The target is a UPF0033 domain-containing protein from Bacillota.

Target sequence: MEIDVRGLSCPIPVIRTKAAVEKGEKSLLIMGDTEVARENVAKYLKGAGFSIVDNGVENGVWCIKAEK

Starting antibody Fv, numbered sequentially along each chain: VH: EVKLVESGGGLVQPGGSRKLSCAASGFTFSSYDMAWVRQAPGKGPEWVAFIMDNGNGQYYADTVTGRFTISRENAKNTLYLEMSSLRSEDTAMYYCARIELLDDGDFPFDYWGQGTSVTVSS VL: DVVMTQTPLSLPVSLGDQASISCRSSQSLVDSNGNNYLHWYLQKPGQSPKLLIYKVSTRASGVPDRFSGSGSGTDFTLKISRVEAEDLGVYFCSQTKVTLATFGGGTKLEIK

Predicted starting complex, target first:
Amino acid sequence: MEIDVRGLSCPIPVIRTKAAVEKGEKSLLIMGDTEVARENVAKYLKGAGFSIVDNGVENGVWCIKAEK
Amino acid sequence: EVKLVESGGGLVQPGGSRKLSCAASGFTFSSYDMAWVRQAPGKGPEWVAFIMDNGNGQYYADTVTGRFTISRENAKNTLYLEMSSLRSEDTAMYYCARIELLDDGDFPFDYWGQGTSVTVSS
Amino acid sequence: DVVMTQTPLSLPVSLGDQASISCRSSQSLVDSNGNNYLHWYLQKPGQSPKLLIYKVSTRASGVPDRFSGSGSGTDFTLKISRVEAEDLGVYFCSQTKVTLATFGGGTKLEIK
């Protein structure tokens, strides 16, 4: 499942991620543009039992790939 | 029936502290994200703080960051707001609100308590 | 920062009239999937706000069908087809897309 949280501020990115996890999604690709959101989303996913497969930044856009 | 009851408000001097409580009943409290929302006299509501259902995520409006702490005790069906370094602009009715987390990650506040009044005045 | 602007600030009506309340957002509330993150609340005199409509047009539980919402992006409207006395109060719009929940300043519905 792909989730775009660019232009969104705390706590919106983590809430969008939480909603996807609670629907039972086990493979997520999240992209955003603030470091606070990147940190919060990664922290949430680890606490929810996901493995962070990739976590990178390119041209001000971060992308997290996570799998459970 | 969903019921949210706030308490702990009152008159406080600037720089003072206050701890608000919200007692929840009529639903499985531990399954819901919760918020505090305040409303100054004659104004629209202002979101203050958010806490995840398991208590492991707390988020704050910029106007209160560093001064307020949201917490919850799921075993007691209770939500808290600890307020410190209070200012006159914190004067408001404080509401406990339940968050309905939707499939697309939207989060309307579907139930609000009756509120508890906090007045910051010298 | 998102600014939510409601018009009018006060709306005097007669019972049985249609009422229309406008909410404008300084930023678009629609996402790439077409979801709009706009909600309406009613605060009756002496009461706390209650959720009235969420996601632009979906009525909350127990809300009569005389309430309807419409709009997309930056411009949203709440309509009441036949105003009743229990509809009096202040109506707030709220966004939950861009920043923490931001509310409009309110529209007071009152009987003339």

All structures and outcomes here are computed predictions, and none has been confirmed by experiment.

## Variant 1

VH D33E, Y59H and D104G come first. VH Asp33 forms a salt bridge with target Lys18, VH Tyr59 lies against target Cys10, Pro11 and Val14, and VH Asp104 grazes target Arg16. The variant scores below the starting design, which remains the incumbent. VH Glu33 keeps the bridge, but VH His59 loses target Val14, so the smaller ring may cover this nonpolar patch less well.

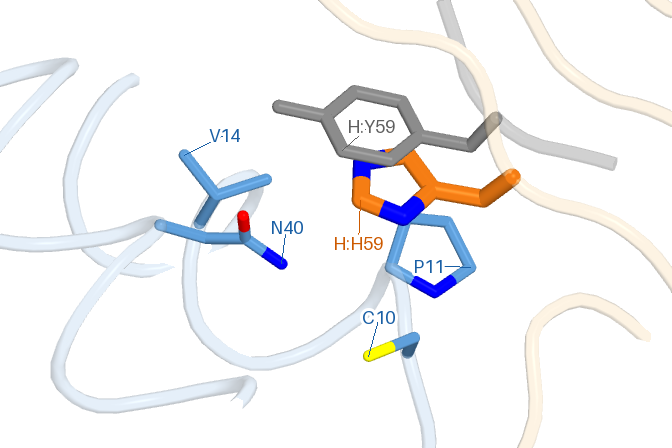
VH Y59H beside target Cys10, Pro11 and Val14, with the old side chain gray, the new one orange and target residues blue. In every panel, a dashed line is a polar contact in that particular model; the description keeps to bonds found in a majority of the models.

## Variant 2

VH D33Q and Y59V alter the same salt bridge and ring, while VL K97Y replaces a lysine resting on target Leu8. Predicted affinity is far lower. VL Tyr97 retains that contact, but VH Gln33 only brushes target Lys18, and VH Val59 misses target Val14. VH Met52 also loses target Val14 and Tyr44. The lost charge pair and thinner packing probably both contribute.

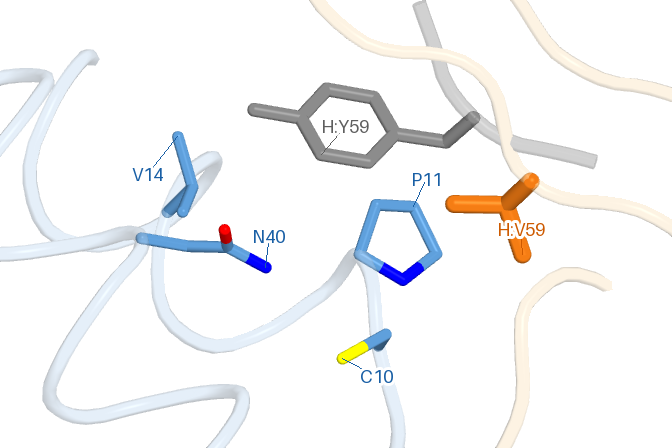
VH Y59V beside target Cys10, Pro11 and Val14.

## Variant 3

VH G57N and P108L change residues with no stable target contact, and VH D103P changes one lying against target Lys23. The variant scores above the incumbent and replaces it. VH Pro103 keeps that contact, and VH Asn57 grazes target Lys43 and Tyr44. VH Phe50 gains target Pro11 and VH Tyr59 gains target Asn40, although VL Thr96 loses its hydrogen bond to target Arg16. Relocating a proline may reshape CDR-H3 favorably, but no substitution is isolated.

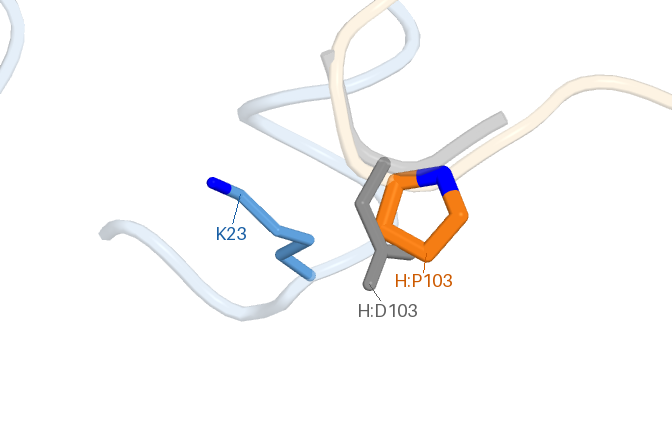
VH D103P next to target Lys23.

## Variant 4

VH F50Y and M52L accompany VL V98Y. VH Phe50 touches target Pro11 and Ile15, VH Met52 touches target Val14, Lys18 and Tyr44, and VL Val98 hydrogen-bonds backbone to backbone with target Ser9. Predicted affinity is higher, and all three substitutions carry forward. Most contacts persist, but VH Leu52 gives up target Val14 and VH Pro103 leaves target Lys23. The contacts do not explain the gain.

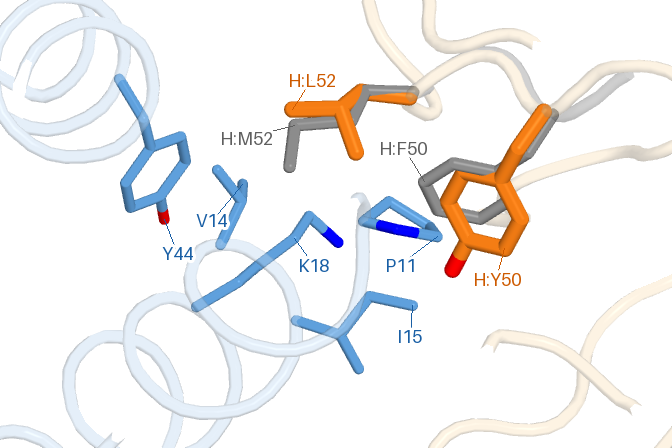
VH M52L and F50Y among target Pro11, Val14, Ile15, Lys18 and Tyr44.

## Variant 5

VH Q58K, L101R and G105L replace, respectively, a glutamine without a steady partner, a leucine on target Lys18 and Ala19, and a glycine whose backbone hydrogen-bonds to target Arg16. This combination scores below the incumbent. VH Arg101 forms a salt bridge with target Glu22, and VH Leu105 meets target Met1, Arg16, Ala19 and Ala20. These additions apparently fail to repay the lost packing and hydrogen bond.

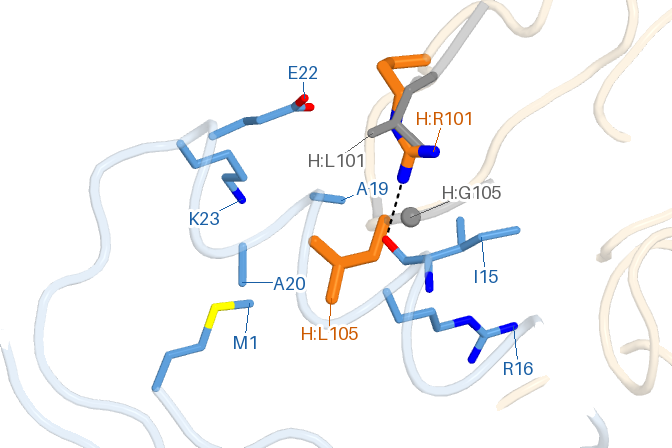
VH G105L and L101R near target Arg16, Ala19, Ala20 and Glu22.

## Variant 6

VH D53N neutralizes an aspartate that pairs with target Lys18 but sits near the like-charged Glu22. VH L101M and VL Y98M alter the contacts with target Lys18, Ala19 and Ser9. Predicted affinity is much lower. VH Met101 adds target Ile15, but VH Asn53 offers the lysine only a hydrogen bond, and VL Met98 loses the backbone bond. These losses plausibly outweigh any relief of repulsion.

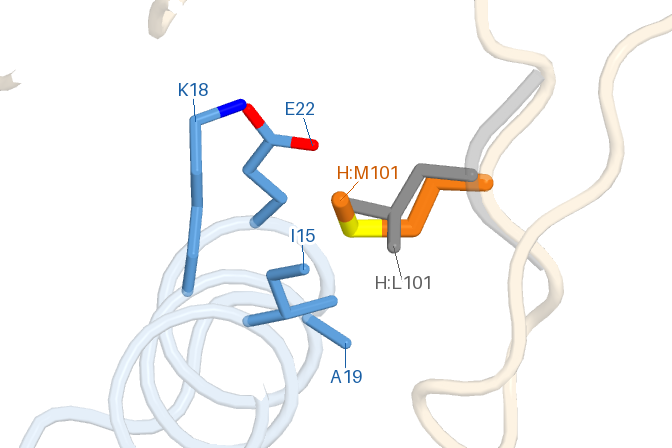
VH L101M beside target Ile15, Lys18 and Ala19.

## Variant 7

VH L101F and F107T join VL Y37W. On the target, the leucine covers Lys18 and Ala19, the phenylalanine Ile12 and Ile15, and the tyrosine Arg16. Predicted affinity is essentially unchanged, so the incumbent stays. VH Phe101 trades target Lys18 for Ile15, VH Thr107 retains only target Ile15, and VL Trp37 still meets the arginine. These sites seem tolerant, though opposing effects could cancel.

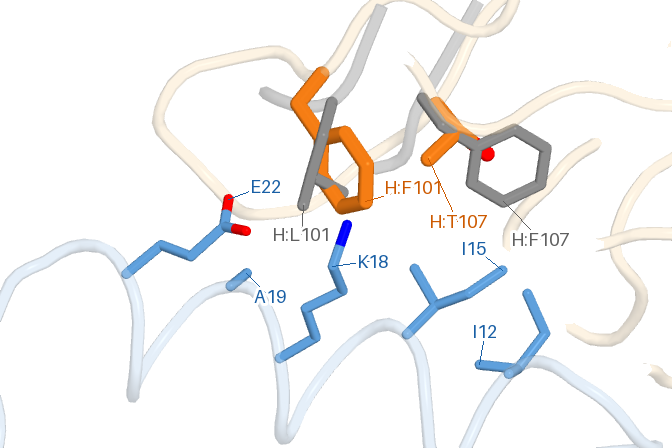
VH L101F and F107T near target Ile12, Ile15, Lys18 and Ala19.

## Variant 8

VH Y59R replaces the ring over target Cys10, Pro11, Val14 and Asn40, and VH L101Q the leucine on target Lys18 and Ala19. VL K97R changes a lysine now only skimming target Leu8, Ile12 and Arg16. The variant scores far below the incumbent. No reliable binding geometry emerges, so new contacts cannot be read. Polar side chains may be poor substitutes at the two VH packing sites.

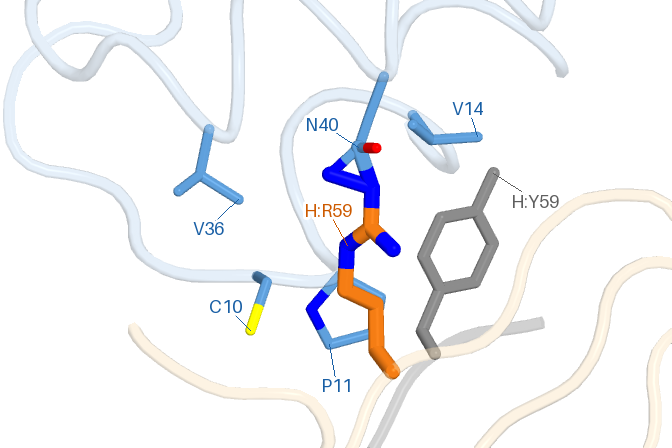
VH Y59R with target Cys10, Pro11, Val14 and Asn40.

## Variant 9

VH N56E changes a residue grazing target Lys43, VH F107I the ring on target Ile12 and Ile15, and VL K97Y the lysine loosely touching target Leu8, Ile12 and Arg16. Predicted affinity is higher, making this the incumbent. VL Tyr97 lies against target Leu8 and Arg16, with a backbone hydrogen bond to the latter. VH Ile107 keeps only target Ile15, VH Glu56 stays peripheral, and VH Pro103 gains a backbone bond to target Lys23. The tyrosine's broad face may help, although it did not rescue variant 2.

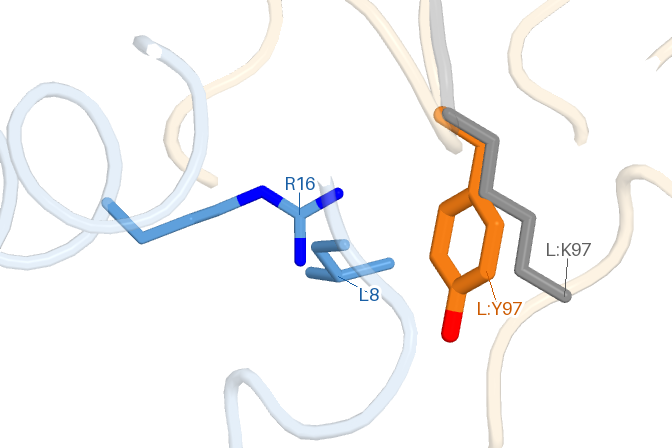
VL K97Y beside target Leu8 and Arg16.

## Variant 10

VH Y59H revisits the ring over target Pro11 and its neighbors. VL Y97R replaces the tyrosine on target Leu8 and Arg16, and VL T99A a threonine brushing target Ser9 and Ile12. The result scores below the incumbent. VH His59 keeps every partner this time, but VL Arg97 makes only glancing contact and VL Tyr37 loses target Arg16. Repulsion between the arginines may loosen this region.

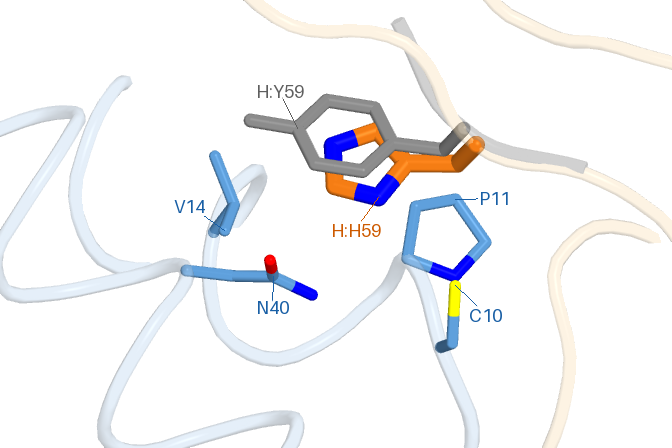
VH Y59H with target Cys10, Pro11, Val14 and Asn40.

## Variant 11

VH D33N removes a charge paired with target Lys18. VH N57L changes a light contact with target Lys43 and Tyr44, and VH L102P another with target Ala19. Predicted affinity is far lower, and the binder cannot be placed with confidence. Losing the salt bridge is a plausible cause, though proline could also distort CDR-H3.

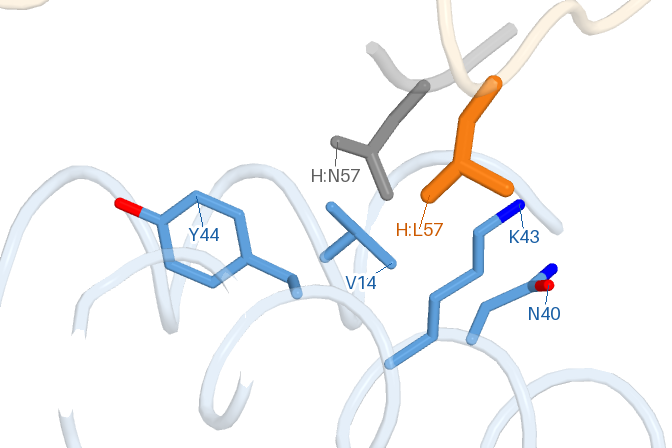
VH N57L near target Asn40, Lys43 and Tyr44.

## Variant 12

VH N57D and L102V alter those same light contacts, while VL L100T replaces a leucine against target Pro11. The variant scores below the incumbent. VH Asp57 gains a salt bridge with target Lys43, but VL Thr100 scarcely reaches the proline. A peripheral charge pair may be worth less than this nonpolar packing.

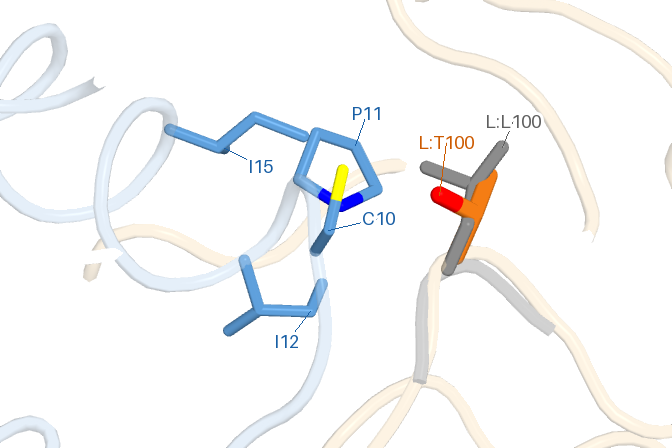
VL L100T beside target Pro11 and Ile12.

## Variant 13

VH Y50F and VL L100P change residues that both touch target Pro11, and VH G105Y enlarges a glycine skimming target Ile15, Arg16 and Ala19. Predicted affinity is much lower, with no dependable model of the complex. The tyrosine may crowd the target helix, or the new proline may bend CDR-L3 unfavorably.

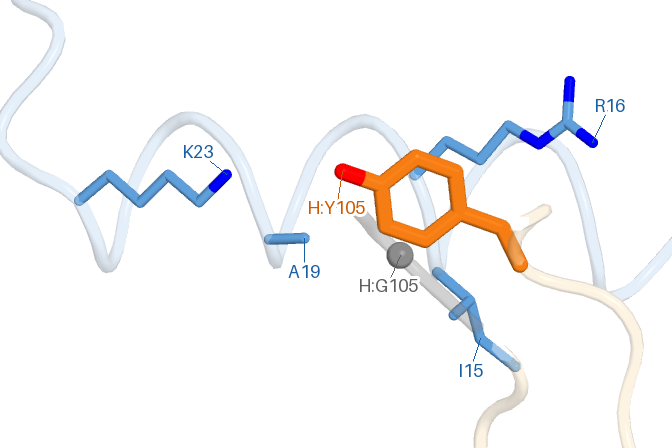
VH G105Y near target Ile15, Arg16 and Ala19.

## Variant 14

VH Y50F and VL Y98V restore the starting residues at the contacts with target Pro11, Ile15 and Ser9, while VL Y37F trims the ring on target Arg16. The variant scores about level with the incumbent, which is retained. All three positions keep their contacts, suggesting that the hydroxyls are dispensable and that the backbone bond accepts either side chain. This hints that VH M52L mattered in variant 4, without isolating it.

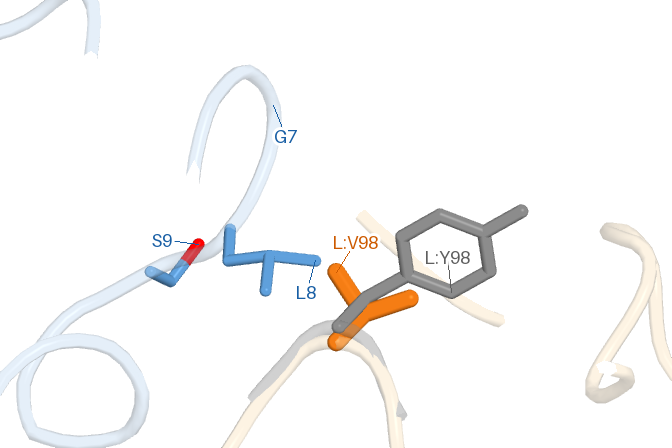
VL Y98V beside target Gly7, Leu8 and Ser9.

## Variant 15

VH D33S and L101F replace two partners of target Lys18, and VL Y98T changes the residue bonded to target Ser9. Far lower predicted affinity follows. VL Thr98 keeps its bond and VH Phe101 meets target Ile15 and Lys18, but neither VH Ser33 nor VH Asp53 forms a salt bridge with the lysine. VL Tyr97 also loses contacts. Since variant 7 tolerates VH L101F, the broken bridges are the likelier cause.

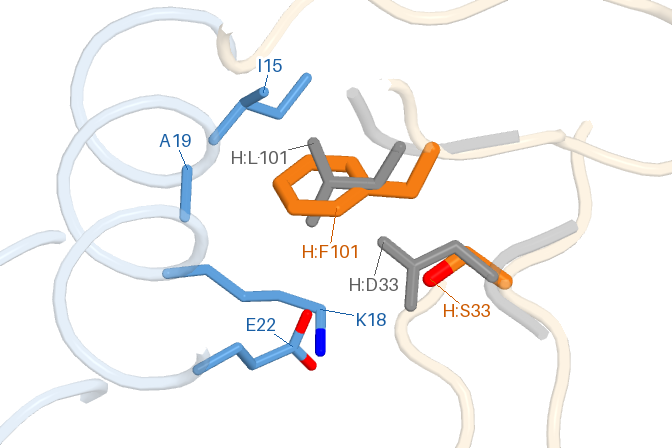
VH L101F and D33S around target Ile15, Lys18 and Ala19.

## Variant 16

VH Y59L and VL Y97L remove the rings over the target's Pro11 patch and its Leu8 and Arg16, while VH L101Y replaces the leucine on target Lys18 and Ala19. The variant scores far below the incumbent. Its placement is too uncertain to assign contacts, but leucines may cover those surfaces less well than tyrosines.

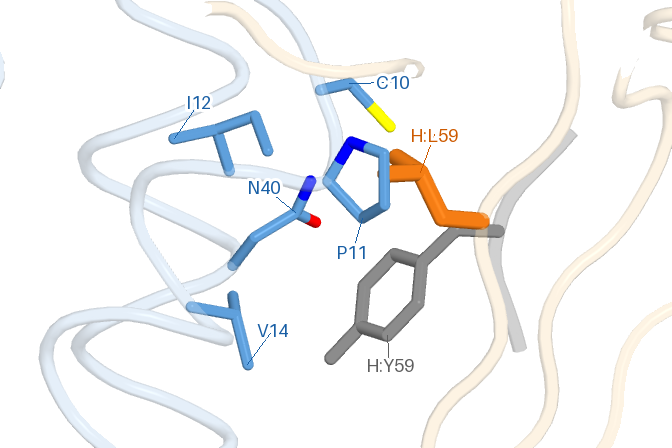
VH Y59L, laid onto the earlier design's pose, with target Cys10, Pro11, Val14 and Asn40.

## What the predictions favor

Variant 9 is the best design, with predicted affinity far higher than at the start. It carries VH F50Y, M52L, N56E, G57N, D103P, F107I and P108L, plus VL K97Y and V98Y.

Final sequence: VH: EVKLVESGGGLVQPGGSRKLSCAASGFTFSSYDMAWVRQAPGKGPEWVAYILDNGENQYYADTVTGRFTISRENAKNTLYLEMSSLRSEDTAMYYCARIELLPDGDILFDYWGQGTSVTVSS VL: DVVMTQTPLSLPVSLGDQASISCRSSQSLVDSNGNNYLHWYLQKPGQSPKLLIYKVSTRASGVPDRFSGSGSGTDFTLKISRVEAEDLGVYFCSQTYYTLATFGGGTKLEIK

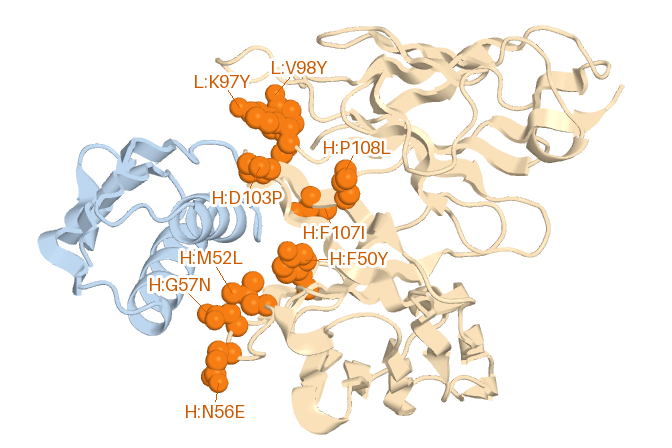
The final complex, with the target pale blue, the binder pale orange and side chains that differ from the start as orange spheres.

Because substitutions always come in groups, preferences at single positions are inferences. The predictions favor aspartates at VH 33 and 53 around target Lys18, flanked by nonpolar side chains at VH 52 and 101. They favor enclosing target Pro11 with VH Trp47, VH Tyr59, an aromatic ring at VH 50 and VL Leu100. Target Arg16 suits aromatic neighbors at VL 37 and 97, while target Ser9 takes a backbone hydrogen bond from VL 98, with either valine or tyrosine. VH 107, against target Ile15, appears to accept smaller branched residues.

The changes to avoid are neutralizing either aspartate, replacing VH Tyr59 or VL Leu100, enlarging VH Gly105, and putting arginine at VL 97. New salt bridges at the rim do not raise predicted affinity in variants that also give up established packing.